Engineer: The target is a bacterial DUF4019 domain-containing protein: MNEHDGQVDEARAAAEAWLAWVDRGDAHEAWRRASELFRRMVSEEKWRESLERAQLPVGRAVSRTFRSGTYTTELPGAPDGEYVVLEYATTFERKRNGVETVTMQREADGEWRLSGYYIR

The starting binder is a nanobody, numbered sequentially along its chain: QVQLVESGGRLVQTGGSLRLSCAASGDTFSIERTGWFRQAPGKEREFVAAINVDNGGSYYADSVAGRFTISRDNAKNTVALQMNSLKPEDTAIYYCAASDHPFSLPYWDYWGQGTQVTVSS

This is the structural model for those sequences.
């Protein structure tokens, strides 16, 4: 039993709600719903451009399987805080064995919000 | 494709100040975020500060907030770390880092070789 399973479950639910906006192609809502840290790191326009570049070679997600979630308070390259790093095995239109890494950050209001997204 | 070179590390007294600089060369147009990490003897490398190229937004580790300031000169492709009120626990090798991906915490693609900062009692 992992002492942080409840936090991972909460972060996972929030991440999958956020991913639904990406899957619909709604870069605006995905950015608006991200953490304050994320919105400070990157403008909406840069987010839209960068997401399009990331998606171009692989296409849209077709199916997604949760693989792991790791709770940490010490995330390399990030401010101190509470984070969950989630990994998904994702089939994309043009890539069968893709991986999505979603980093969720717990904000002061207790909600988990997106602070990182990477397709590989 | 991107090279990062740090400078400015030296021995300073507790309470003193020091400015580190990092020069980037190569395909620098791809850099979206730059920052500083440090590694003390016997410890894991830890985050210090970062600044985003797009909007100049910056953020800091709690241990240095209020004492350190990160800044960037986009025309010269340099990033600096102004370190004030230095403490012995700030002693470390300081590494410049950069990422060409604006939203991939915690991923950093390029690393410098480091510059030693030693804060004496």
């Amino acid at each position: 039993m992992n002492e942080h399973d409840g936090q991972v479950d909460e972060a996972r639910a929030a991440a999958e709600a956020w991913l639904a906006w990406v899957d619909r192609g709604d870069a605006h809502e995905a950015w608006r719903r991200a953490s304050e840290l994320f919105r400070r790191m990157v403008s909406e326009e840069k987010w839209r451009e960068s997401l399009e570049r990331a998606q171009l070679p692989v296409g849209r997600a077709v199916s997604r399987t949760f693989r792991s979630g790791t709770y940490t308070t010490e995330l390399p390259g990030a401010p101190d805080g509470e984070y969950v790093v989630l990994e998904y095995a994702t089939t994309f239109e043009r890539k069968r064995n893709g991986v999505e890494t979603v980093t969720m950050q717990r904000e002061a209001d207790g909600e988990w919000r997106l602070s990182g997204y990477y397709i590989r | 494709q991107v090279q990062l070179v740090e400078s400015g590390g030296r021995l300073v007294q507790t309470g003193g100040s020091l400015r580190l600089s990092c020069a980037a060369s190569g395909d620098t147009f791809s850099i979206e975020r730059t920052g500083w990490f440090r590694q003390a003897p016997g410890k894991e490398r830890e985050f210090v500060a970062a600044i985003n190229v797009d909007n100049g937004g910056s953020y800091y580790a709690d241990s240095v907030a209020g004492r350190f300031t990160i800044s960037r000169d986009n025309a010269k492709n340099t990033v600096a770390l102004q370190m004030n009120s230095l403490k012995p626990e700030d002693t470390a090798i300081y590494y410049c880092a950069a990422s060409d991906h604006p939203f991939s915490l915690p991923y950093w693609d390029y690393w410098g070789q480091g510059t030693q900062v030693t804060v004496s009692s």

Where does it sit?

Analyst: All structures and binding effects here are inferred by computation, not observed. The binder's CDR3 loop reaches between target helices bearing L37, F38, M41 and W47 and a strand running from S115 to Y118. CDR2 meets target R40, M41 and S43, CDR1 meets target K46, and the framework covers the target's G77 to D80 loop.

Engineer: What does the first round's replacement, P106L in CDR3, do?

Analyst: It is predicted to leave binding about the same, so the start remains the working design. Leucine keeps proline's contact with target L75 and reaches target T103, but CDR2 loses hydrogen bonds to target R40 and S43, perhaps cancelling the gain.

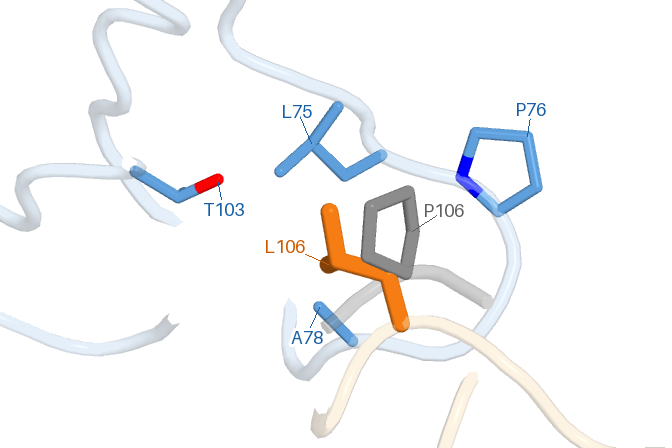
P106L, with the old side chain gray, the new one orange, and target L75, P76, A78 and T103 blue. Each close-up shows one of several predicted models, with close polar atoms joined by dashes; the description keeps to bonds found in a majority of the models.

Engineer: And S58A/L105P, in CDR2 and CDR3?

Analyst: The pair is predicted to impair binding. Binder S58 had a backbone hydrogen bond to target R40, while binder L105 touched target M41, A78 and S115 and bonded through its backbone to target T103. The variant cannot be placed reliably. Proline's rigid backbone may distort CDR3, but neither replacement is isolated.

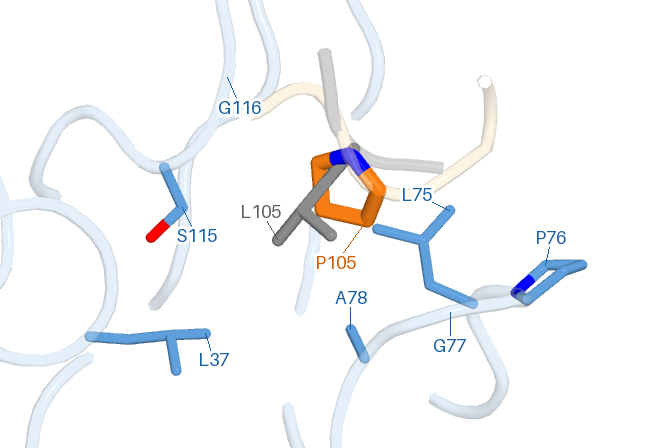
L105P near target L37, L75, A78 and S115.

Engineer: What about Y59I/F103L/L105A, in the same loops?

Analyst: This set is also predicted to impair binding. Binder I59 trades target P79 for R40. Binder L103 keeps target W47 and S50 but loses F38, and binder A105 only grazes the surface leucine covered. Shrinking three side chains together probably underfills this largely hydrophobic patch.

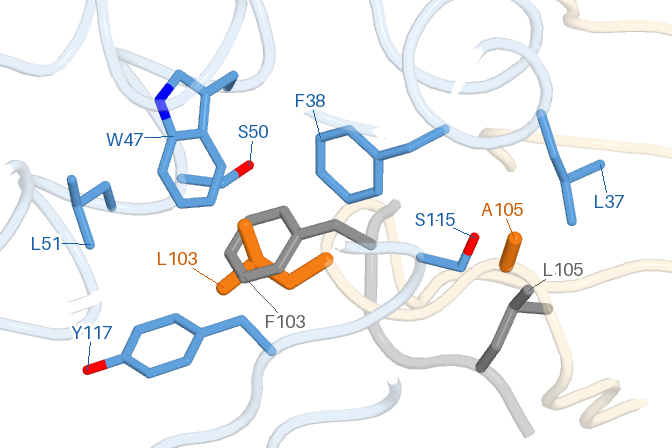
F103L/L105A among target L37, F38, W47 and Y117.

Engineer: How does L105S fare alone?

Analyst: It is predicted to impair binding. Its placement is too uncertain to read new contacts, but a small polar serine seems a poor substitute for leucine against target M41 and A78.

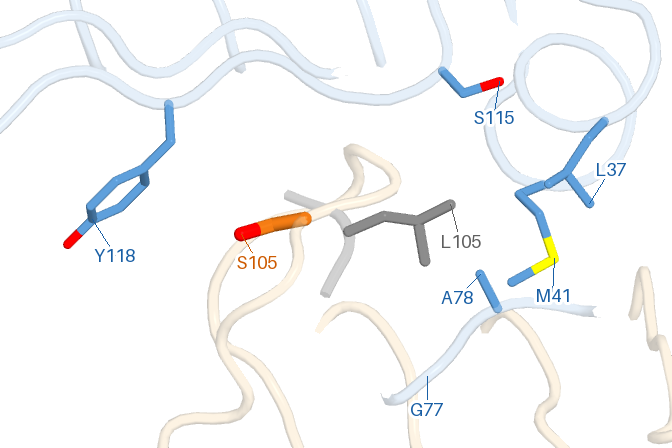
L105S beside target L37, M41, A78 and S115.

Engineer: And W108T, further along CDR3?

Analyst: That replacement is predicted to impair binding, leaving the working design unchanged. Tryptophan lay against target G77, where the lack of a side chain lets a flat ring approach the backbone. Threonine may be too small to cover it, though no dependable arrangement emerges.

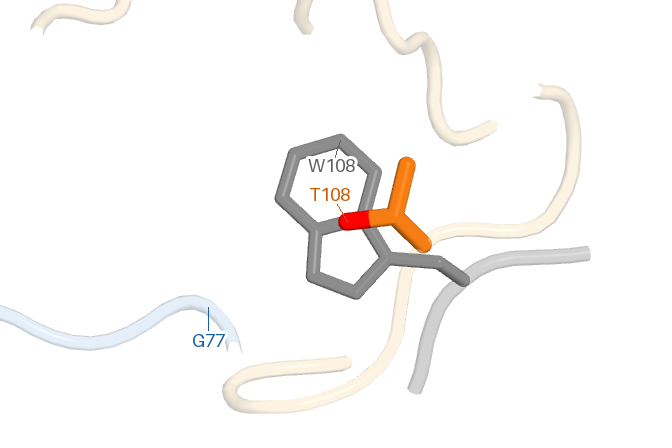
W108T with target G77.

Engineer: What comes of D54E/F103L/L105F, across CDR2 and CDR3?

Analyst: Together they are predicted to improve binding, and this becomes the working design. Binder E54 keeps one hydrogen bond to target S43 and reaches K46, despite approaching the target's like-charged E45. Binder L103 retains target W47 and S50 but loses F38 and Y117. Binder F105 keeps target M41 and A78 and trades S115 for L37. F103L also appeared in a losing set with alanine at 105, so a larger neighbor may compensate for it, but no single replacement earns the credit.

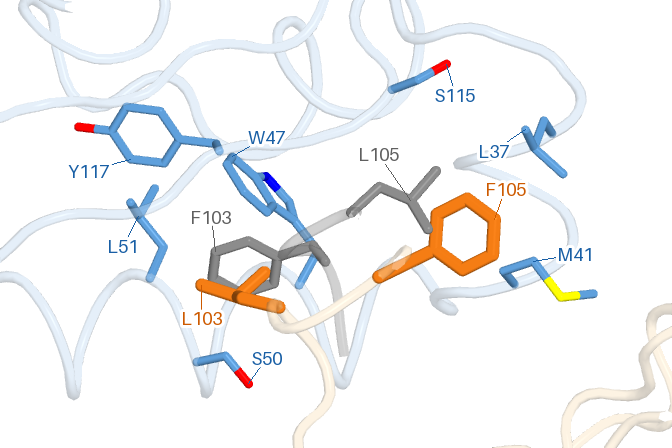
F103L/L105F among target L37, M41, W47 and S50.

Engineer: From there, E54Q/Y59F/P102L?

Analyst: Predicted binding hardly moves, and the set is dropped. Binder Q54 loses its hold on target S43 and K46, though it sheds the repulsion from target E45. Binder F59 keeps target L37 and P79 without E36, and binder L102 moves from target S50 to V42 and K46. These changes may offset one another.

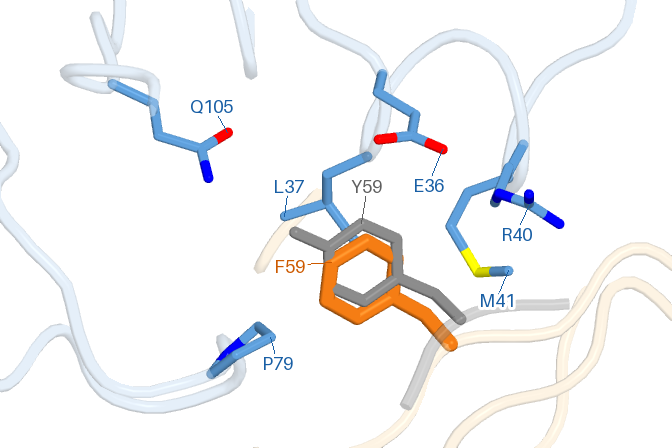
Y59F near target E36, L37 and P79.

Engineer: What does G57A/P106S do in CDR2 and CDR3?

Analyst: It is predicted to improve binding, and both replacements carry forward. Alanine rests against target R40 and M41, which glycine only brushed, and binder N55 regains its hydrogen bond to the target R40 backbone. Serine gives up most of proline's contact with target L75, G77 and A78. The added methyl or a more flexible CDR3 could be responsible.

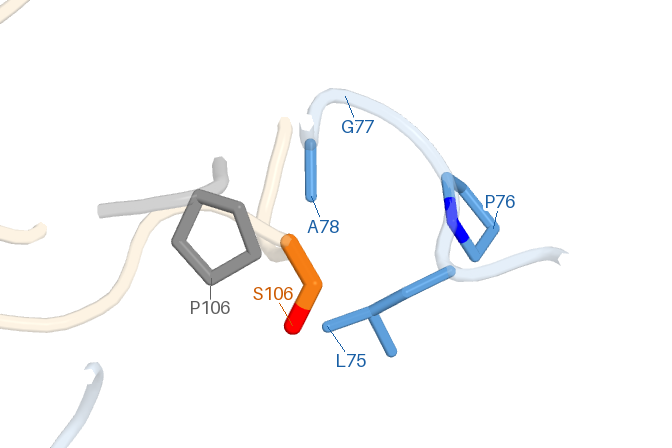
P106S beside target L75, P76, G77 and A78.

Engineer: How about E32Q in CDR1?

Analyst: It is predicted to impair binding. Glutamate's salt bridge with target K46 becomes a hydrogen bond. Since glutamine is nearly the same size, the negative charge is probably what matters.

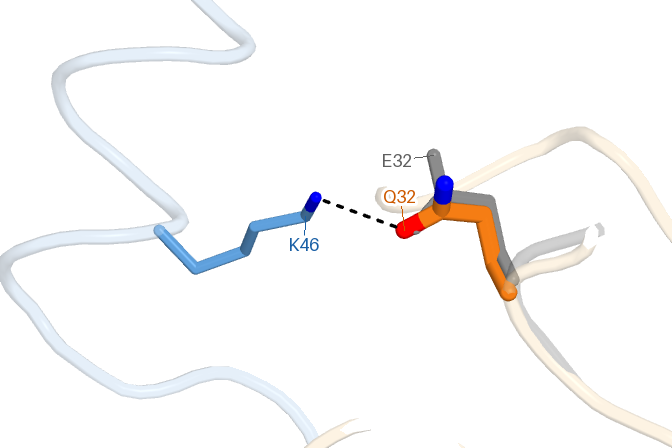
E32Q with target K46.

Engineer: And H101M in CDR3?

Analyst: This is predicted to impair binding severely. Both side chains touch target Y118. Elsewhere, binder Y59 loses target G77 and A78, and binder D62 loses a backbone hydrogen bond to target D80. Other contacts form, however, so the size of the drop is not well explained.

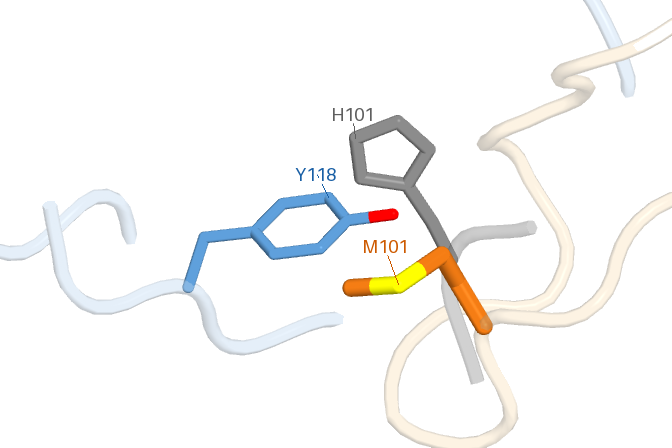
H101M with target Y118.

Engineer: What happens with A57S in CDR2?

Analyst: Serine is predicted to impair binding greatly. It exchanges alanine's packing against target R40 and M41 for a hydrogen bond to the R40 backbone. In this working design, that bond may not repay the lost packing.

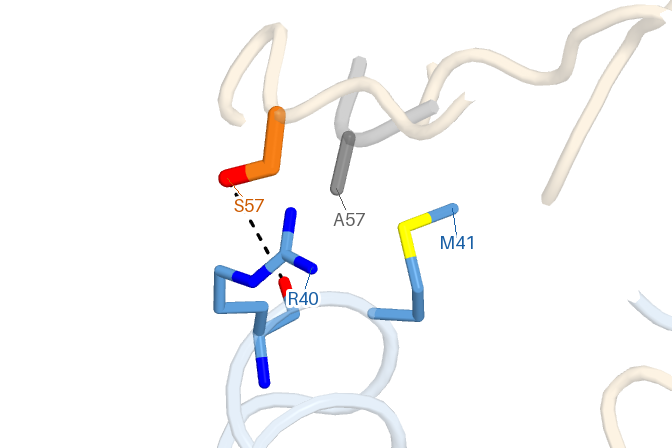
A57S beside target R40 and M41.

Engineer: And Y107R in CDR3?

Analyst: It is predicted to improve binding and joins the working design. Like tyrosine, arginine lies against target Y118, where its positive charge could interact favorably with the aromatic ring. The loop's other contacts also change: binder H101 leaves target Y118, and binder P102 shifts from target S50 to K46.

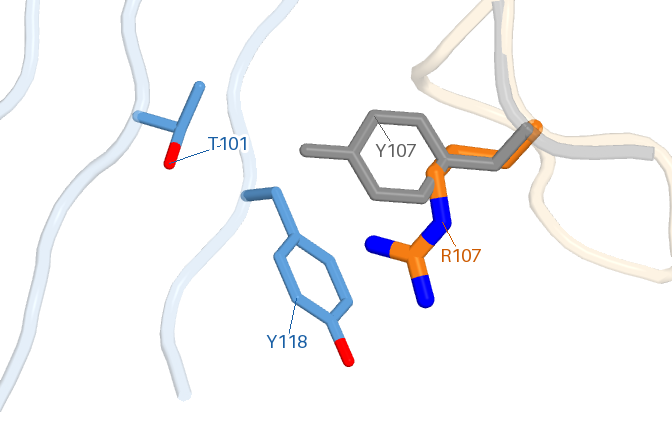
Y107R near target T101 and Y118.

Engineer: What does A57S do on this background?

Analyst: Binding is predicted to stay about level, so alanine remains. Here alanine touches only target R40, and serine preserves that contact while bonding to the R40 backbone. Serine sacrifices no packing this time, which may explain why the same replacement fares so differently.

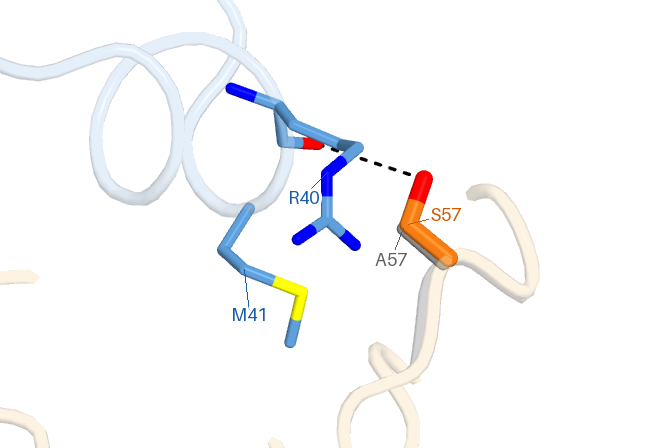
A57S with target R40 and M41.

Engineer: What about N55I/F105L/S106R, in CDR2 and CDR3?

Analyst: The combination is predicted to impair binding sharply. Binder I55 touches target S43 but cannot make asparagine's hydrogen bond to the target R40 backbone. Binder L105 keeps target L37 and M41 but loses F38 and V42, which phenylalanine now reaches. Binder R106 adds target V85 alongside L75. The lost bond and thinner hydrophobic packing are plausible causes, though their shares are unknown.

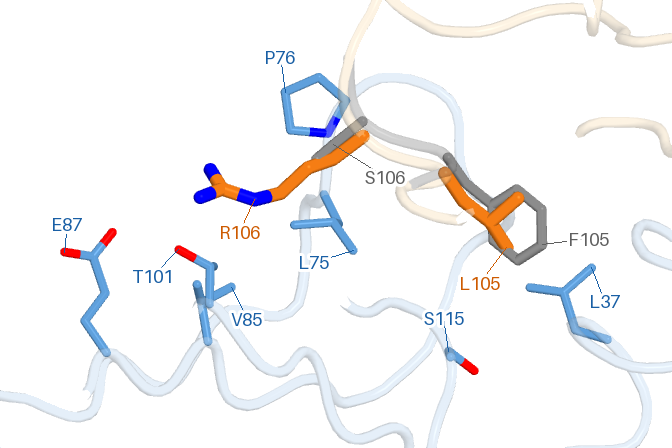
F105L/S106R among target L37, L75 and V85.

Engineer: How does N52S in CDR2 fare?

Analyst: It is predicted to improve binding and is kept. Serine preserves the hydrogen bond to the target M41 backbone while giving up asparagine's packing there. Nearby, binder E54 gains hydrogen bonds to target S43 and contact with target K46, so the smaller residue may let the loop settle better.

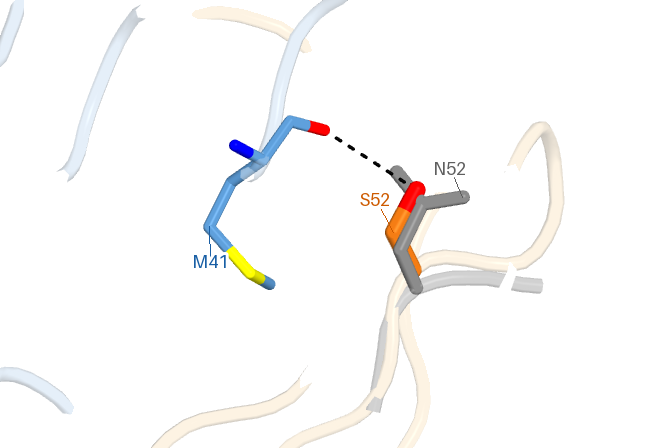
N52S with target M41.

Engineer: And R33E in CDR1?

Analyst: This charge reversal is predicted to impair binding heavily. Either residue only skims target M41, so direct contact does not explain it. Binder L103 loses target W47 and S50, and binder Y59 loses target G77, suggesting that arginine helps position the neighboring loops.

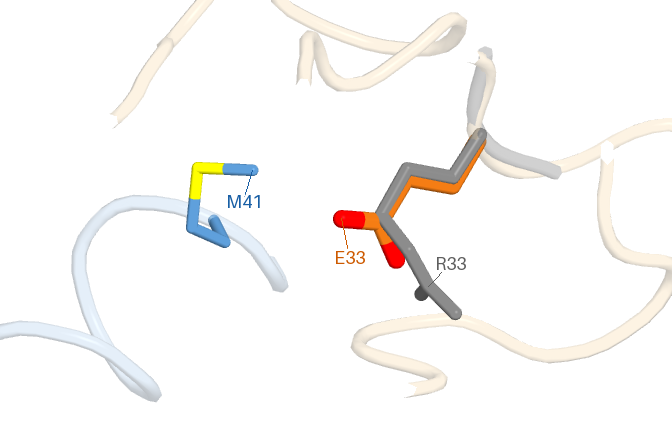
R33E with target M41.

Engineer: Which design comes out best?

Analyst: The one carrying N52S/D54E/G57A/F103L/L105F/P106S/Y107R, which together are predicted to improve binding greatly over the start, with a confidently modelled interface: QVQLVESGGRLVQTGGSLRLSCAASGDTFSIERTGWFRQAPGKEREFVAAISVENGASYYADSVAGRFTISRDNAKNTVALQMNSLKPEDTAIYYCAASDHPLSFSRWDYWGQGTQVTVSS

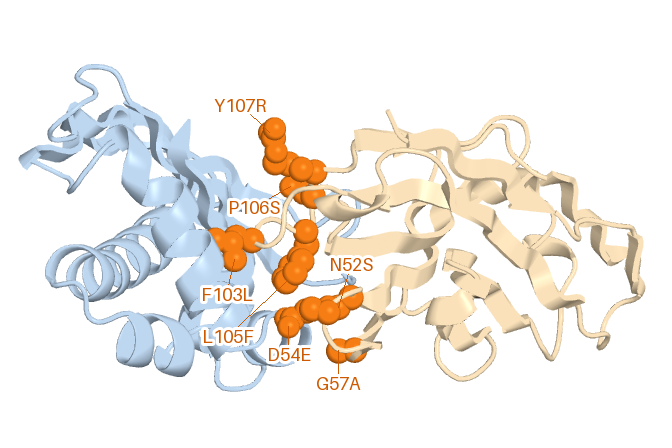
The whole final complex, with the target pale blue, the binder pale orange, and side chains that differ from the start as orange spheres.

Engineer: What does this target want from a binder?

Analyst: The predictions favor a hydrophobic CDR3 center. A bulky ring at binder 105 covers target L37, F38, M41 and V42, while binder L103 meets target F38, W47 and S50 and pairs its backbone with target Y117. Binder aromatics F37, F47, Y59 and W108 cover the target loop around G77.

Around that center, they favor a negative charge at binder 32 for target K46 and arginine at binder 107 for target Y118. In CDR2, they favor small residues at 52 and 57, with binder S52, E54 and N55 hydrogen bonding to the target backbone at M41, S43 and R40, respectively.

They argue against a small residue or proline at binder 105, shrinking binder W108, and neutralizing binder E32. Binder R33 and H101 are also best kept: they make little direct contact in the final design, yet the replacement tried at each is predicted to impair binding severely.